# Designing a minibinder against RuvC

A phenylalanine near the C terminus of the target, the crossover junction endodeoxyribonuclease RuvC, lies against several strands of an 89-residue minibinder. The site continues along the target's helices to a glycine–tyrosine loop. All structures here are computed, and each mutation's effect is inferred from those models rather than measured.

Target sequence: MRALGIDPGTATMGWGIVEFNNGHLRLIDVGALTTPAGMPHPERLLQLYNGLRAIIERLRPDTAAVEELFFGKNVNTALTVGQARGVALLALAQAGIPVHEYKPLAVKQAVAGYGGADKRQMQEMVRLTLGLATIPRPDDAADALAIAICHAYTAPTLQRFGLS

Starting binder: MEEVYKELEKYFPKEDVEVFKKLIEKFSKFSGEGELKFKIEKDAVFILGPIEIADEFNEEDSEEFRKRGYFVFGVLHEDKVVIAFEKLN

Predicted structure:
Amino acid sequence: MRALGIDPGTATMGWGIVEFNNGHLRLIDVGALTTPAGMPHPERLLQLYNGLRAIIERLRPDTAAVEELFFGKNVNTALTVGQARGVALLALAQAGIPVHEYKPLAVKQAVAGYGGADKRQMQEMVRLTLGLATIPRPDDAADALAIAICHAYTAPTLQRFGLS
Amino acid sequence: MEEVYKELEKYFPKEDVEVFKKLIEKFSKFSGEGELKFKIEKDAVFILGPIEIADEFNEEDSEEFRKRGYFVFGVLHEDKVVIAFEKLN
């Protein structure tokens, strides 16, 4: 099973793809889609869409995941994240790829084994889990891998108990 | 419970079985005896229980198994959690 994790944002959209086979998890690829601040917003969204489409076409994930949105104090940030997230959902739907949502706590529990991990601990656990020499950069890419790892573990684990 | 320990002894070394027994006893005391379900496989252990056992499984517990070569992760689902322990080869 090949799982795509997405950390949406207009300036930077992190993405990571992992493959889970027979209890083994490995990195397929990871990166970030970026857009210039001076570019008009609709064109930034189009650039994210086209970039994500190209990644999906090239790497062929079977399934995808995003974190659940929370309404924060900054309405403008929530709106721009939501718009980038909508673009990602559209590209995935167009490709016929099922999408799942995870709470931040579920991602922590999956990657660190417990819910109390901080951001640095999470990034270190991503590195160790995937057998990497260094923590992936930028932070958005590492965050996307954490989401992908969570997703890769969830379905097979629940299936063992007849859940889902 | 005795059947769970027999199954662990079938697939895992004695010292690892003792660590699993201590953890299962900890979870049983917290959650109640009949609330846990197990899937024990050649290279993996899965423990399903009420979501509250996630709070009982901490960083120290996780590290105990990682030092012994286990990959440790958890899956939250509704009001339940699965804590998993897999050997990497």

Each trial mutates the incumbent, the best design so far. Residues numbered above 100, plus G23, belong to the target; all others are the binder's.

## The binder's sheet

What does L48S+R66Y+F73Y do? In strand 2, L48 packs on F161 and L163. In helix 4, R66 touches M125 and hydrogen-bonds to the A112 backbone. In strand 3, F73 meets A110, Y153 and T157.

Prediction: Computed binding goes down sharply, and the starting design stays. The complex cannot be modelled reliably. Adding hydroxyls at hydrophobic contacts may be costly, but no mutation can be singled out.

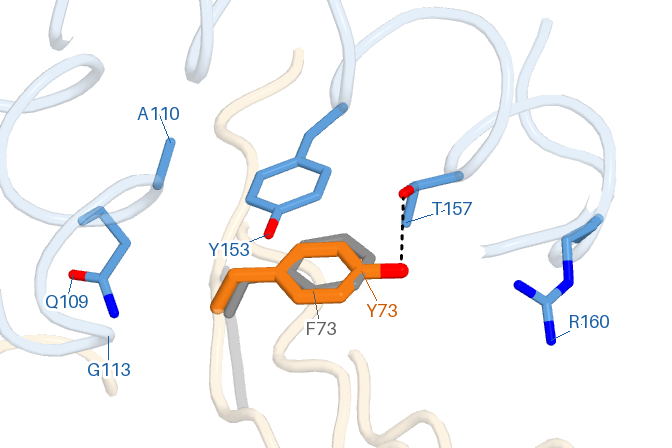
F73Y near target A110, Y153 and T157, with the old side chain gray, the new one orange and target residues blue. The close-ups each come from a single predicted structure, whose polar contacts are dashed; a bond that most other predictions lack is treated as absent in the text.

What follows from F71L, where a strand 3 ring rests on T129 and Y153?

Prediction: Predicted affinity rises, and the mutation is kept. Leucine touches T129 but leaves Y153, while S62 gains contact with Y114 and a hydrogen bond to the A112 backbone. The smaller side chain may let helix 4 settle closer.

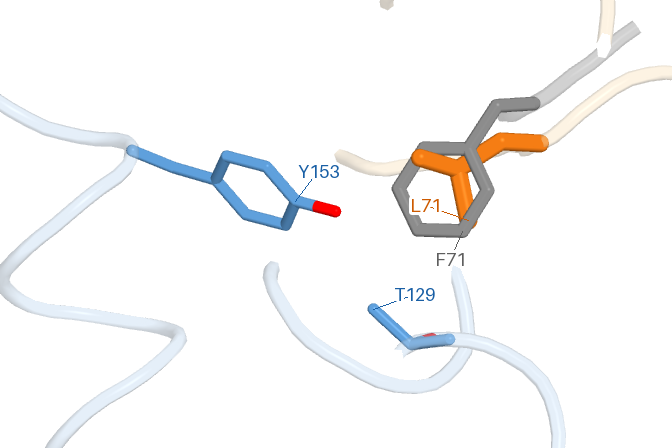
F71L beside target T129 and Y153.

How does A84G fare, at a strand 4 position with no consistent target contact?

Prediction: The modelled interaction gets stronger, so G84 joins the incumbent. Glycine makes no steady contact either, leaving the gain unexplained.

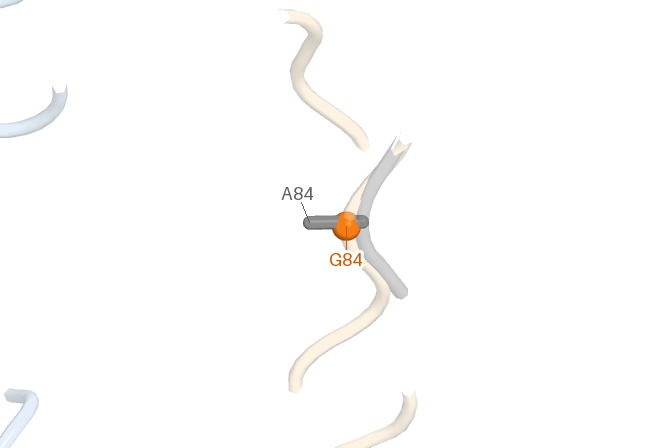
A84G, with no target residue near enough to draw.

## The target's loop and C-terminal patch

What happens with F57Y, in a binder loop that leans on G113?

Prediction: Predicted binding is weaker, and F57 stays. Tyrosine still touches G113; its hydroxyl may lack a good partner there.

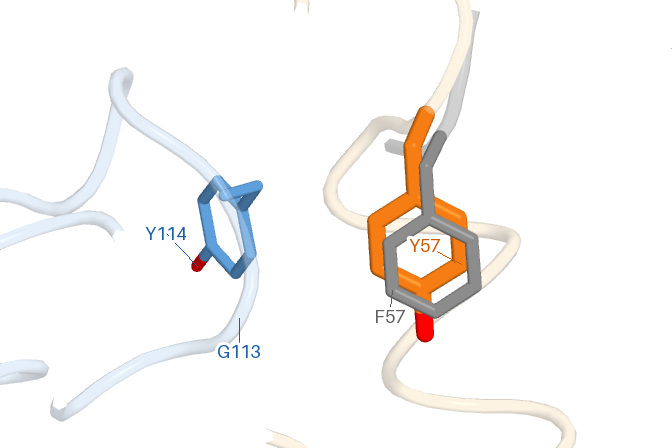
F57Y beside target G113 and Y114.

Does K39R matter, where a strand 1 lysine lies along R160 and F161?

Prediction: Predicted affinity is essentially unchanged, and K39 stays. Arginine keeps the same partners, probably because both side chains offer a long aliphatic stem.

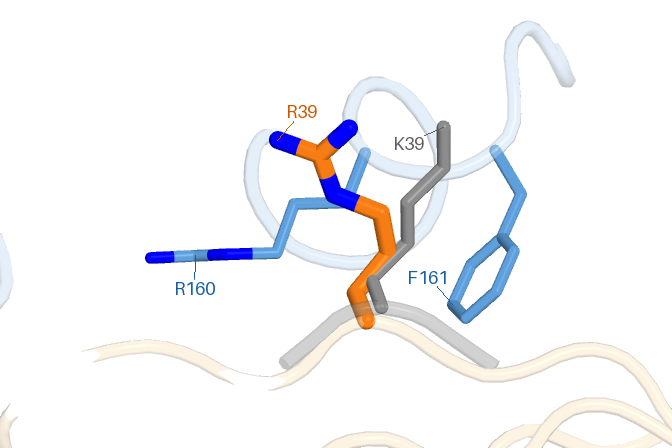
K39R beside target R160 and F161.

What about A54V+N58L+V82A? A54 in helix 3 grazes Q109, N58 in a loop grazes Y114, and V82 in strand 4 packs on T157 and F161.

Prediction: The modelled interaction gets much weaker, and the incumbent holds. V54 packs on Q109 and E59 hydrogen-bonds to Y114, but L58 has no steady partner, A82 loses T157, and S62 loses A112 and Y114. Thinner packing and a shifted helix 4 could both contribute.

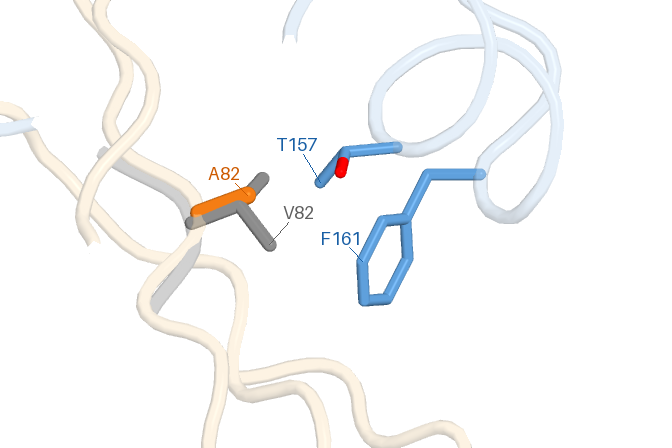
V82A beside target T157 and F161.

What comes of I47V+E86L, when I47 in strand 2 only brushes F161, and E86 in strand 4 brushes G23 and Y153?

Prediction: Computed binding holds about level, and neither mutation is kept. Both replacements remain at the fringe, apparently too distant to add useful packing.

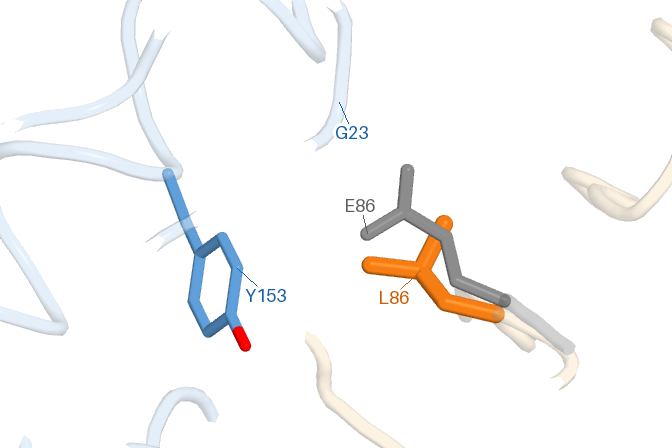
E86L near target G23 and Y153.

And F38L, at a strand 1 position in marginal contact with F161?

Prediction: Predicted binding is much the same, so F38 stays. Leucine is equally marginal, suggesting that the interface does not depend on this ring.

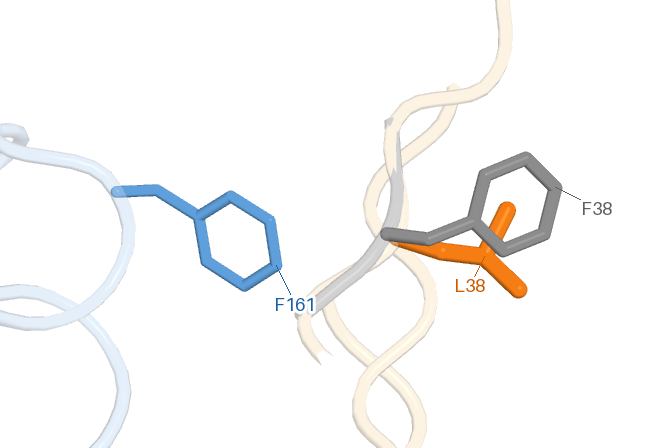
F38L near target F161.

## Along strand 3

What is the effect of S62L+G74T? S62 in helix 4 touches Y114 and bonds to the A112 backbone, while G74 forms backbone hydrogen bonds with Q109 and A110.

Prediction: Predicted affinity falls steeply, and both mutations are dropped. L62 packs on G113 and Y114 without the A112 bond. T74 keeps the backbone bonds, packs on Q109 and bonds to the G113 backbone, but K39 loses R160 and F57 loses G113. Added bulk at either position may displace the binder.

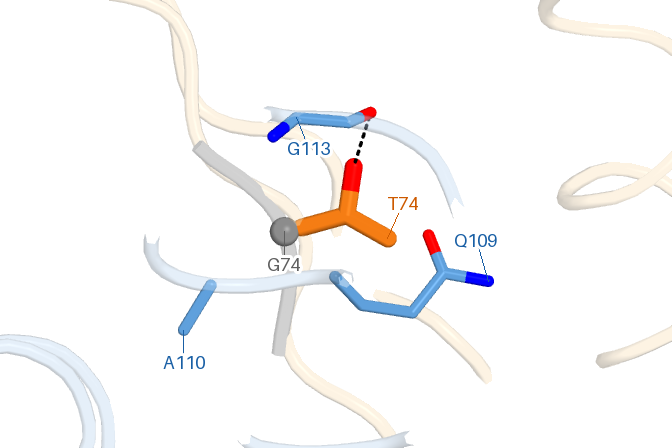
G74T beside target Q109, A110 and G113.

How does E41D+A54Y+L71H compare? E41 in strand 1 forms a salt bridge with R160, A54 grazes Q109, and L71 rests on T129.

Prediction: Predicted binding is far weaker, leaving the incumbent in place. D41 retains the bridge and H71 adds Y153. Y54 packs on Q109 and Y114 and bonds to the target loop's backbone, as does V72. However, the L48–L163, F57–G113 and S62–A112 contacts vanish. The new contacts may come at the cost of the overall fit.

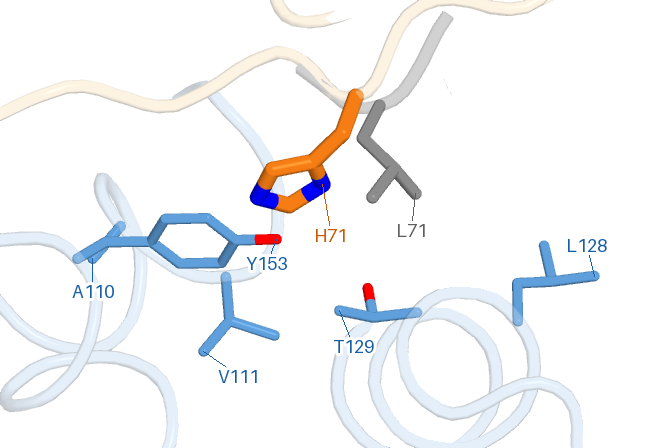
L71H near target L128, T129 and Y153.

What does H77I change, where a strand 3 histidine meets L158 and L163?

Prediction: Computed binding goes down, and H77 remains. Isoleucine touches the same leucines, so the contacts offer no clear explanation. Histidine's flat shape or polarity may suit this spot better.

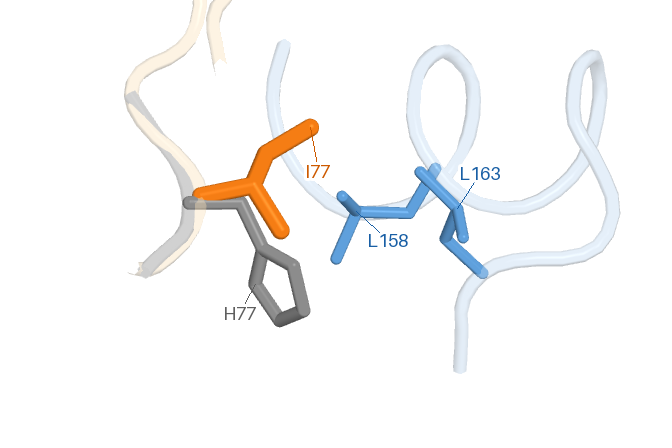
H77I beside target L158 and L163.

## The flanks of the interface

What results from K37F+K39W+F57Y? Both strand 1 lysines touch F161, K39 also touches R160, and F57 leans on G113.

Prediction: Predicted affinity is much lower, and none is kept. All partners are retained. F57Y is unfavorable alone, and the larger drop suggests that the strand 1 aromatics add a cost, perhaps through crowding.

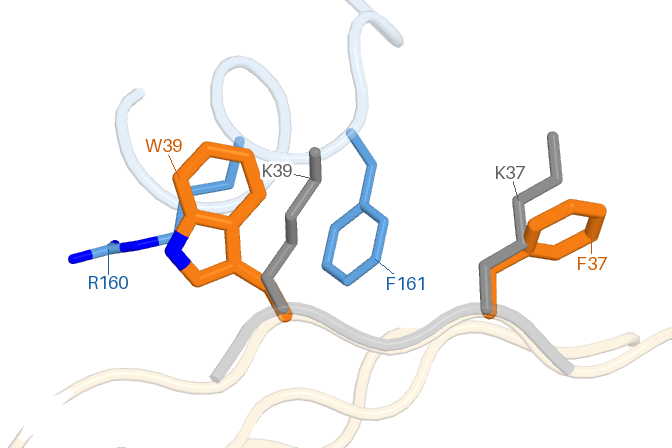
K39W+K37F beside target R160 and F161.

Where does E59K+S62V+F73H lead? E59 in helix 4 touches Y114 and hydrogen-bonds to Q121, S62 meets A112 and Y114, and F73 now packs only on Y153.

Prediction: Predicted binding is stronger, and all three are carried forward. K59 keeps Y114, V62 packs on G113 and Y114, and H73 touches A110 and Y153. The bonds to Q121 and A112 from positions 59 and 62 go, as does the V75–Y153 contact. Closer packing may compensate, though the credit cannot be divided.

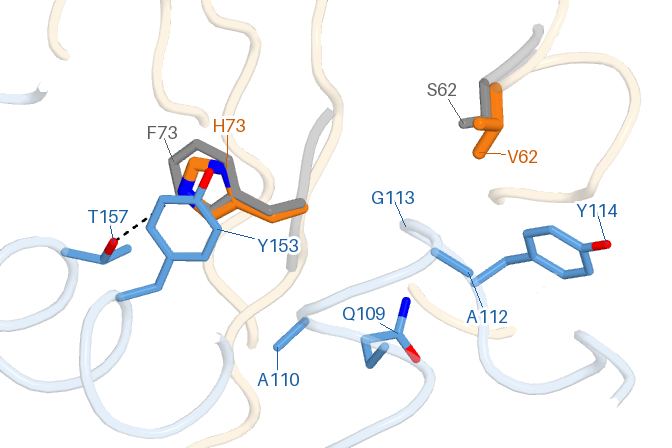
F73H+S62V near target A110, G113, Y114 and Y153.

What does L48A+A54E+R66L bring? L48 covers F161 and L163, A54 grazes Q109, and R66 touches M125 and bonds to the A112 backbone.

Prediction: The modelled interaction gets weaker, so the incumbent stands. A48 loses L163, and L66 keeps only M125. E54 bonds to Q109, V72 to the G113 backbone, and H73 to the A110 backbone while reaching T129. The losses at 48 or 66 may outweigh these additions.

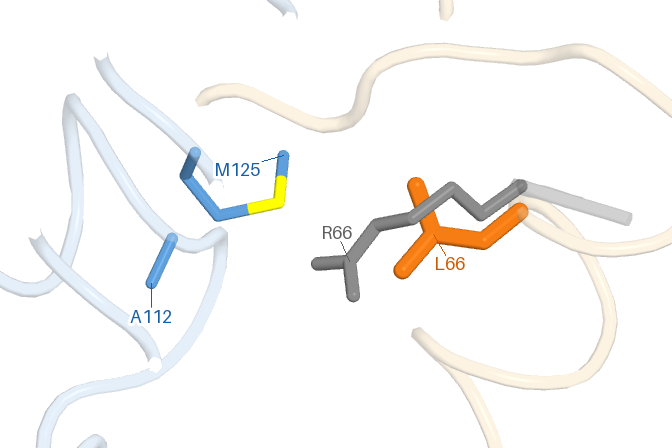
R66L beside target A112 and M125.

How does E41A+E86H fare, given that E41 forms a salt bridge with R160 and E86 brushes G23 and Y153?

Prediction: Predicted affinity is higher, and both mutations are kept. A41 has no steady contact, while H86 packs on Y153 and hydrogen-bonds to it. F46 gains T157, L71 gains L128, and V72 bonds to the G113 backbone, although R66 loses its A112 bond. Histidine may engage Y153 where leucine does not, but neither mutation is tested alone.

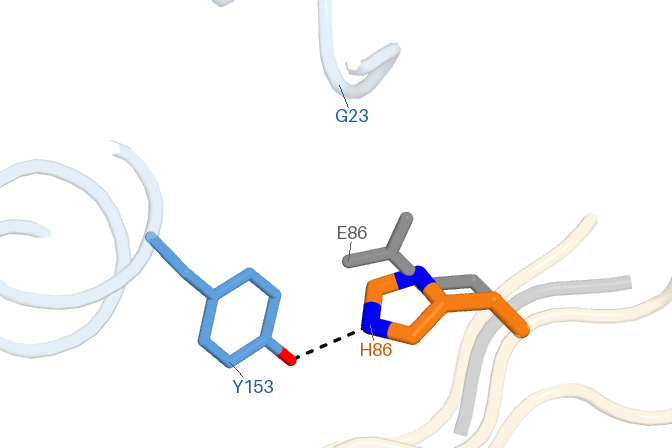
E86H beside target G23 and Y153.

## The whole interface

The best design carries E41A+E59K+S62V+L71 in place of F71 (F71L)+F73H+A84G+E86H. Its interface is confidently modelled, and its predicted binding is far stronger than the starting design's.

Final binder: MEEVYKELEKYFPKEDVEVFKKLIEKFSKFSGEGELKFKIAKDAVFILGPIEIADEFNKEDVEEFRKRGYLVHGVLHEDKVVIGFHKLN

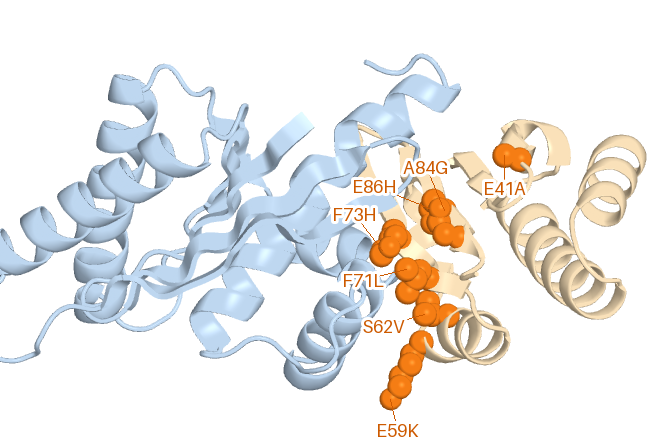
The final complex, with the target pale blue, the binder pale orange and side chains that differ from the start as orange spheres.

The predictions favor a binder that lays strand 3 along the target's backbone, with V72 bonding to G113, H73 to A110 and V111, and a small G74 to Q109 and A110. Hydrophobic side chains flank these bonds: leucine at 71 for L128 and T129, V75 for Y153, T154, T157 and L158, and L76 for L105, A106 and Q109. Histidine is preferred to isoleucine at 77, where it finally bonds to the L163 backbone.

Around F161, the favored design has hydrophobic F46, L48 and V82, with a long, flexible side chain at 37 and lysine or arginine at 39. F57, K59 and V62 cover the G113–Y114 loop, R66 meets M125, and histidines at 73 and 86 meet Y153. Glycine is favored at 84 for unclear reasons, and the salt bridge to R160 appears dispensable.

The predictions argue against tyrosine at 57 and isoleucine at 77. With less certainty, because these mutations come in groups, they also disfavor shrinking 48 or 82, enlarging 54 or 74, and placing aromatics at 37 and 39.